Researcher: The target is an Ig-like domain-containing protein from Hexapoda.

Target sequence: MRNHQLPPEGKWNNPEAAKYYTHSSGAKIIKSSHFDLEYILGHKINFICVATGSPRPEITWFKDGVELYAHSNFQIHEWYQSKEKIKSKMEIDPATQMDAGIYECYADNKYAVDKRTFRTDFVTNFD

Starting minibinder: MSDFDEFMRLYFKLIDGEISAATFARVRDLALRARRRLRREGNGTERRIVMLRLRALRKLAEQ

Co-folded model of the target and the binder:
């Protein structure tokens, strides 16, 4: 499949919507961190998403379906790399057991929505 | 046609150039109904797409 911006197969039967998901200016994630990571408790977790589009996309982070915003051990950094390009980094430092889960970045503009999913779990001690 | 499919159809008609208070209100109400149904179905991806599209429409209306 050439276009990562399309929703799951079978959900997008609307011909009018299809033309926008293939729109050359639609939000598209062009780079992201690895999607399966194990982390060590107390260490740092980082995820990066880079997206392009016109208008320049916005990036929104989710954990287990809930939108994330910056707080104590959790920071979101953004860089406008050009008129059509944004980079976002989600950082957790230090990471705890509660930080395991499914994270997602969504890149969107008025034409399209794209996403990447990251599954993260911590390494446990083995006897 | 699901509420999500109808919302997406009307959303794209709206951004194609038909902008009115009545059309915006109808799209907003449909989006809220679609979100409730998608929550019951457990489809988080489509639910988040609807939320992001609503956010985009609000920003467009503020311009």
């Amino acid at each position: 499949m050439r276009n990562h911006q399309l929703p799951p197969e079978g959900k997008w039967n609307n011909p009018e919507a299809a033309k926008y998901y293939t729109h050359s200016s639609g939000a598209k994630i062009i780079k992201s961190s690895h999607f399966d990571l194990e982390y060590i408790l107390g260490h740092k977790i980082n995820f990066i998403c880079v997206a392009t589009g016109s208008p320049r996309p916005e990036i929104t982070w989710f954990k287990d379906g809930v939108e994330l915003y910056a707080h104590s051990n959790f920071q979101i950094h953004e860089w406008y790399q050009s008129k059509e390009k944004i980079k976002s980094k989600m950082e957790i430092d230090p990471a705890t057991q509660m930080d395991a889960g499914i994270y997602e970045c969504y890149a969107d503009n008025k034409y399209a929505v794209d996403k990447r999913t990251f599954r993260t779990d911590f390494v446990t001690n083995f006897d | 046609m699901s509420d999500f499919d109808e919302f997406m159809r009307l959303y794209f008609k709206l951004i194609d150039g038909e902008i009115s208070a009545a059309t915006f209100a109808r799209v907003r109400d449909l989006a809220l109904r679609a979100r409730r149904r998608l929550r019951r179905e457990g489809n988080g991806t489509e639910r988040r797409i609807v939320m992001l599209r609503l956010r985009a429409l609000r920003k467009l209306a503020e311009q």

Modeller: All structures and binding effects here are computer predictions, not laboratory measurements.

Researcher: What does Met51→Tyr in the binder's third helix do?

Modeller: Predicted binding is stronger. Like methionine, tyrosine rests against target Phe62, but it also reaches target Glu67 and hydrogen-bonds to it. A ring with a polar tip seems to suit this mixed surface. This design becomes the template.

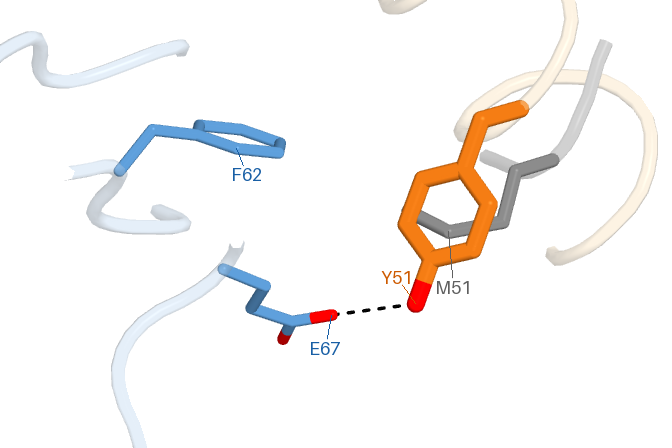
Met51→Tyr beside target Phe62 and Glu67, with the old side chain gray, the new one orange and target residues blue. In every panel, a dashed line is a polar contact in that particular model; the discussion ignores those that don't recur across predictions.

Researcher: And Lys59→Arg with Arg55→Lys, further along that helix?

Modeller: The modelled interface deteriorates, so the template stays. Position 59 keeps its salt bridge to target Glu58. Arg55 engages target Glu58, Thr60, Glu67 and Asp108, whereas lysine retains only Glu67, suggesting that arginine's broad, branched tip matters beyond its charge.

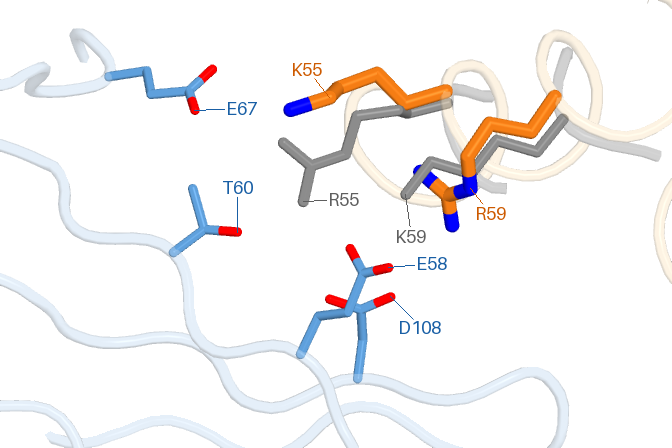
Arg55→Lys and Lys59→Arg with target Glu58, Thr60, Glu67 and Asp108.

Researcher: How about Arg48→Tyr with Leu52→Asn, a helical turn apart?

Modeller: Predicted binding is far weaker, with no reliable placement of the binder. In the template, Arg48 lies against target Phe62 and Tyr106 and pairs with Glu104, while Leu52 covers target Thr60, Tyr106 and Asp108. Losing either the charge or the nonpolar packing could be responsible.

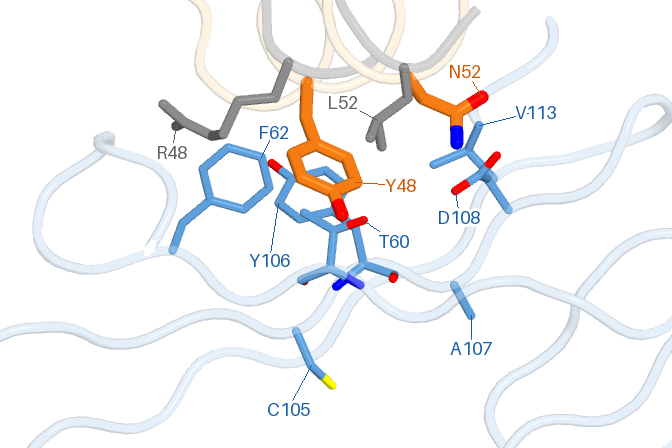
Arg48→Tyr and Leu52→Asn overlaid on the template pose, near target Thr60, Phe62 and Tyr106.

Researcher: What comes of Met1→Asn, Tyr11→Lys and Arg48→Thr?

Modeller: They are predicted to diminish binding sharply, leaving the pose uncertain. Binder Met1 has no steady contact to lose, but Tyr11 hydrogen-bonds to the backbone of target Lys110, and threonine cannot reproduce Arg48's salt bridge. Their separate effects are unresolved.

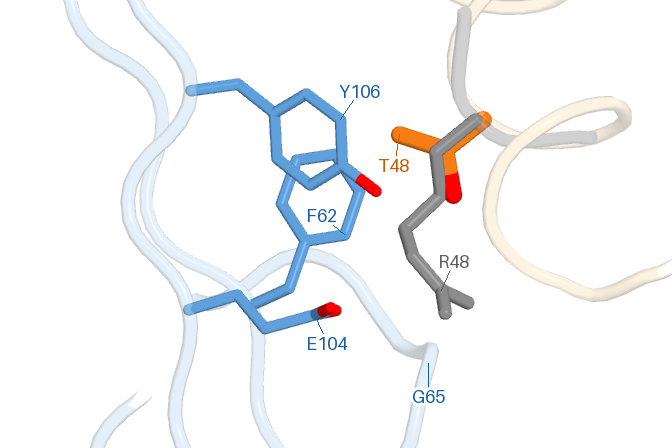
Arg48→Thr with target Phe62, Gly65, Glu104 and Tyr106.

Researcher: And Phe12→Leu in the first helix?

Modeller: The modelled interface deteriorates greatly. Phenylalanine nestles against target Gln5, Ala17 and Tyr20, while leucine only grazes Tyr20 and Tyr111. The binder shifts and loses its hydrogen bond and salt bridge to target Lys110, so the ring probably helps seat this helix.

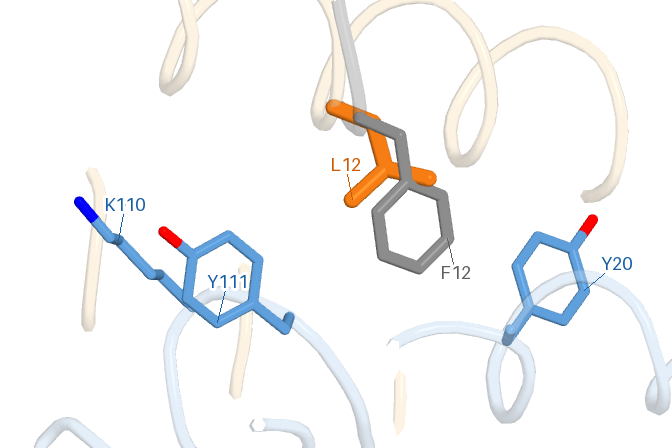
Phe12→Leu near target Tyr20, Lys110 and Tyr111, with the old binder overlaid on the new pose.

Researcher: What about Glu46→Leu, early in the third helix?

Modeller: Predicted binding is much weaker, and no dependable pose emerges. The glutamate has no steady target contact, so the contacts do not explain this.

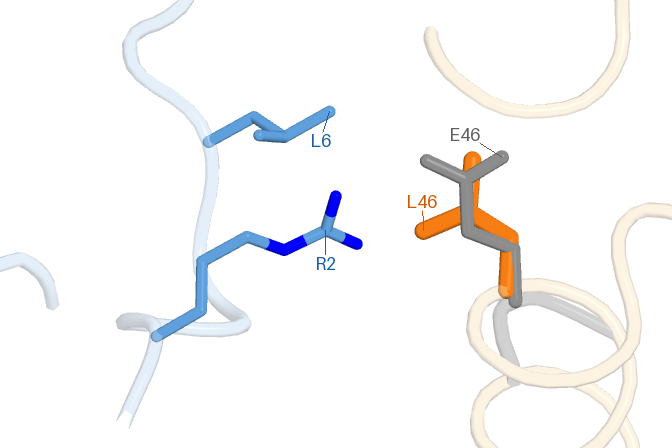
Glu46→Leu overlaid on the template pose, with target Arg2 and Leu6.

Researcher: How does a design with Phe12→Asn, Thr45→Tyr and Arg48→His fare?

Modeller: Its predicted binding is far weaker, and its placement is uncertain. It replaces the ring facing target Tyr20, the threonine hydrogen-bonded to target Lys115 and the arginine paired with target Glu104. Any of these might matter.

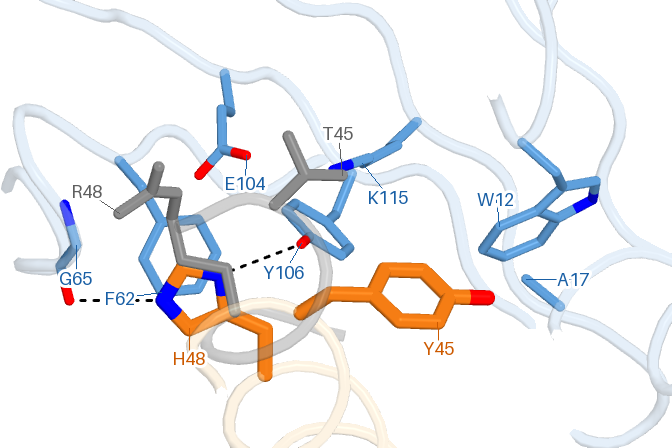
Arg48→His and Thr45→Tyr with target Phe62, Glu104, Tyr106 and Lys115.

Researcher: What about Val27→Ile in the second helix, with Glu46→Leu and Ala56→Arg in the third?

Modeller: The modelled interface improves, and all three enter the template. Alanine has no steady contact, but Arg56 lies against target Asp108 and Asn109, forming a salt bridge and a backbone hydrogen bond with Asp108. The pose shifts, and binder Ile49 meets target Tyr21. Positions 27 and 46 still lack steady contacts, so arginine is the likeliest contributor, though it is not isolated. Glu46→Leu, damaging alone, is tolerated in this company.

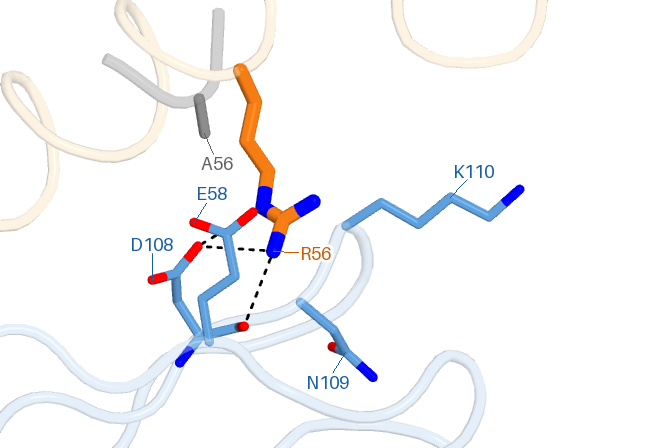
Ala56→Arg with target Glu58, Asp108, Asn109 and Lys110.

Researcher: And Phe12→Tyr, Leu46→Ile and Leu52→Thr?

Modeller: Together they are predicted to diminish binding greatly, and the binder finds no convincing position. Tyrosine adds a hydroxyl to the ring facing target Tyr20, while threonine is shorter and more polar than the leucine covering target Thr60 and Tyr106. Either could disturb packing, and a role for position 46 cannot be excluded.

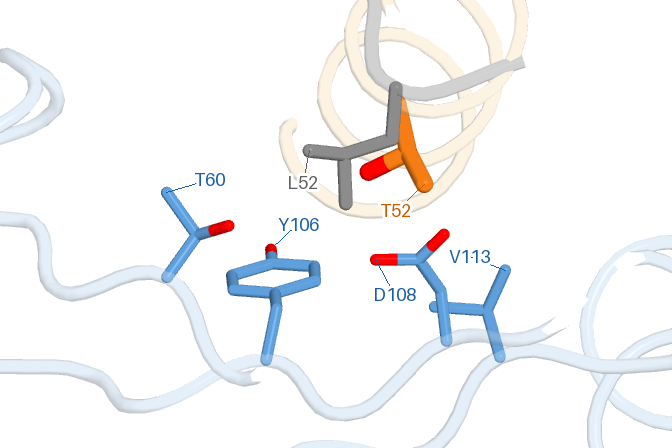
Leu52→Thr overlaid on the template pose, near target Thr60, Tyr106 and Asp108.

Researcher: What happens with Asp16→Thr in the loop after the first helix, plus Arg55→Leu and Arg56→Met?

Modeller: Predicted binding is much weaker. The salt bridges from these positions to target Lys110, Glu58, Glu67 and Asp108 disappear. The binder docks differently, with Leu55 against target Val113, Asp114 and Lys115, and neither other new residue in steady contact. The charge pairs may help set its orientation.

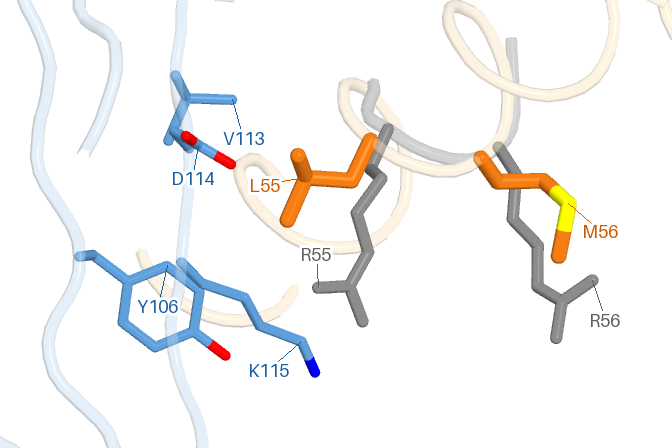
Arg55→Leu and Arg56→Met near target Val113, Asp114 and Lys115, with the old binder overlaid on the new pose.

Researcher: And Tyr11→Gln, Asp16→Tyr and Leu52→Arg?

Modeller: The modelled interface deteriorates severely, with no trustworthy pose. Binder Tyr11 and Asp16 both hold target Lys110 in the template, and arginine puts a long, charged chain where leucine fits against target Tyr106. Either patch might suffer.

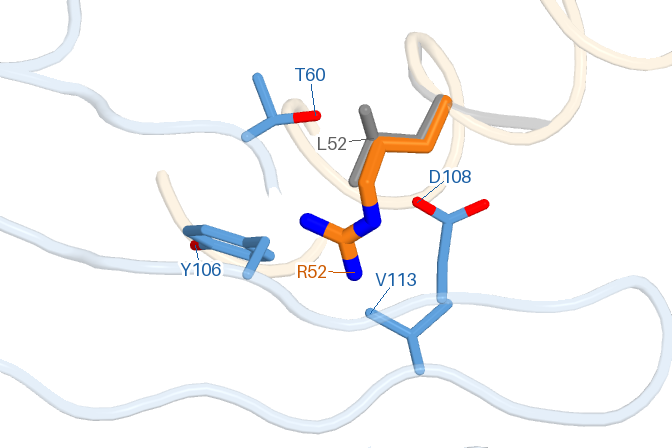
Leu52→Arg overlaid on the template pose, near target Thr60, Tyr106 and Asp108.

Researcher: What does Ile15→Tyr do at the end of the first helix?

Modeller: This substitution is predicted to diminish binding. Both side chains touch target Lys110, but the binder shifts. Despite new contacts elsewhere, its Thr45 loses packing against target Lys115, and its Ile49 leaves target Tyr21. The larger ring may be hard to accommodate.

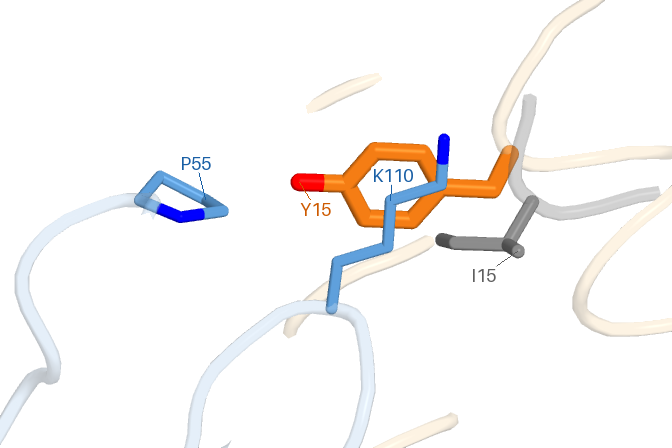
Ile15→Tyr with target Pro55 and Lys110.

Researcher: And Lys59→Tyr, near the binder's C-terminus?

Modeller: Predicted binding is about the same, and the template keeps lysine. The salt bridge to target Glu58 gives way to a glancing contact. It appears dispensable, perhaps because binder Arg55 also pairs with that glutamate.

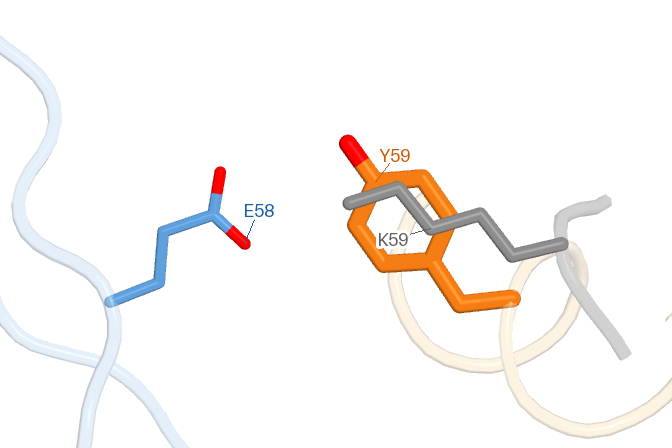
Lys59→Tyr beside target Glu58.

Researcher: How about Ile15→Val?

Modeller: The modelled interface holds level, so isoleucine stays. Although the pose shifts, valine still rests against target Lys110, suggesting that a smaller branched side chain suffices.

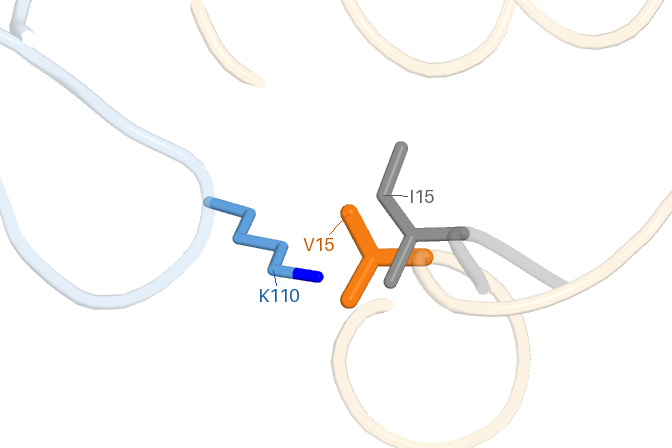
Ile15→Val beside target Lys110.

Researcher: What follows from Tyr11→Phe with Leu46→Asn?

Modeller: The pair is predicted to boost binding and joins the template. Phenylalanine gives up the backbone hydrogen bond to target Lys110 but still leans on that residue. Asparagine just brushes target Pro8, whereas leucine has no steady contact. As the pose shifts, binder Phe4 and Met8 settle against target Trp12, and binder Ile49 leaves target Tyr21. The tryptophan packing may explain the gain, but neither substitution can be credited alone.

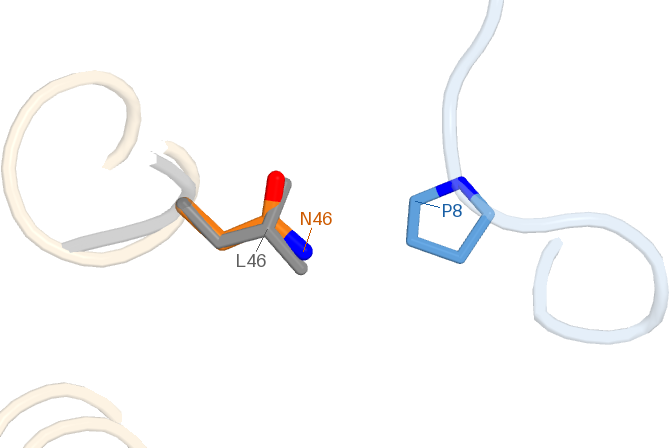
Leu46→Asn near target Pro8, with the old binder overlaid on the new pose.

Researcher: And Arg9→Lys in the first helix, with Leu52→Ile?

Modeller: Predicted binding is far weaker, conservative as both look. Isoleucine keeps leucine's contacts with target Thr60 and Tyr106 and adds Phe62 and Asp108. Position 9 trades faint contact with target Trp12 and Asn14 for faint contact with Tyr20. The binder shifts, however, pulling its Phe4 and Met8 off target Trp12 and its Phe12 off target Tyr20, which plausibly outweighs the additions.

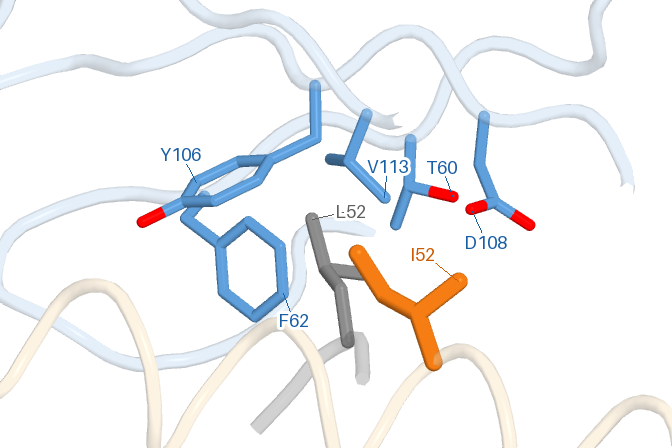
Leu52→Ile with target Thr60, Phe62, Tyr106 and Asp108.

Researcher: What about Met8→Trp in the first helix?

Modeller: The modelled interface deteriorates. Tryptophan touches target Trp12 as methionine does, but binder Phe4 loses its contact there, and binder Phe11 leaves target Lys110. The extra bulk may displace these neighbours.

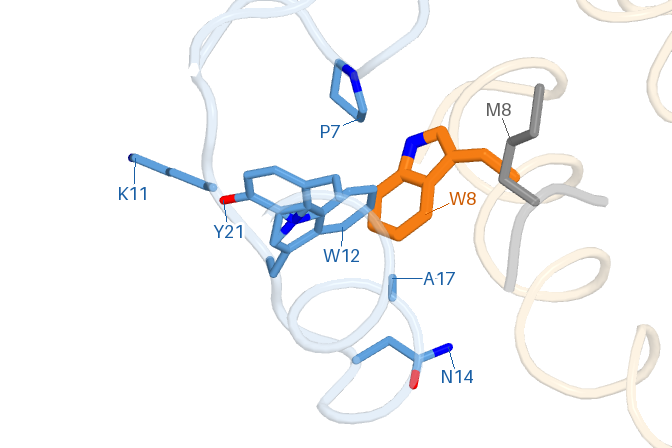
Met8→Trp with target Trp12, Asn14, Ala17 and Tyr21.

Researcher: Which design is best overall?

Modeller: The one carrying Tyr11→Phe, Val27→Ile, Glu46→Asn, Met51→Tyr and Ala56→Arg. Its predicted binding is far stronger than the starting design's, and its interface is modelled with confidence.

Final sequence: MSDFDEFMRLFFKLIDGEISAATFARIRDLALRARRRLRREGNGTNRRIVYLRLRRLRKLAEQ

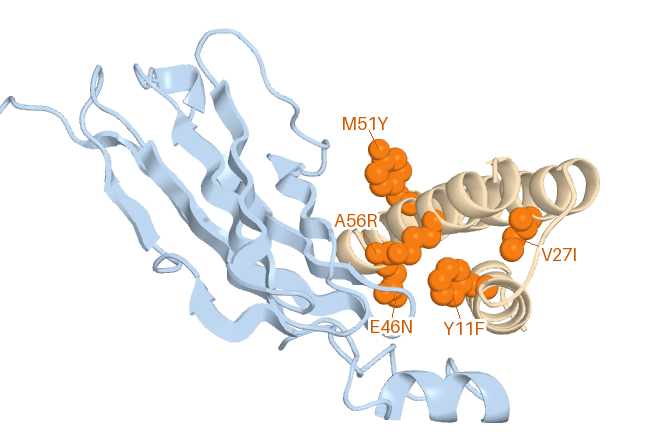
The final complex, with the target pale blue, the binder pale orange and side chains that differ from the start as orange spheres.

Researcher: What does this target want from a binder?

Modeller: On the third helix, the predictions favor arginines facing the target's acidic residues: 48 toward Glu104, 55 toward Glu58 and Glu67, and 56 toward Asp108. Alongside them, they favor Tyr51 against target Phe62 and Glu67, Leu52 against target Thr60 and Tyr106, and Thr45 hydrogen-bonded to target Lys115.

On the first helix, they favor nonpolar packing: Phe4 and Met8 on target Trp12, Phe12 among target Trp12, Ala17, Tyr20 and Tyr21, and Phe11 on target Lys110, which also pairs with binder Asp16.

Binder position 59 tolerates tyrosine, and 15 tolerates valine. The predictions disfavor bulky rings at 8 and 15 and leucine at 12. They also argue against replacing Arg48, Leu52 or Arg55, although that evidence comes entirely from combined substitutions.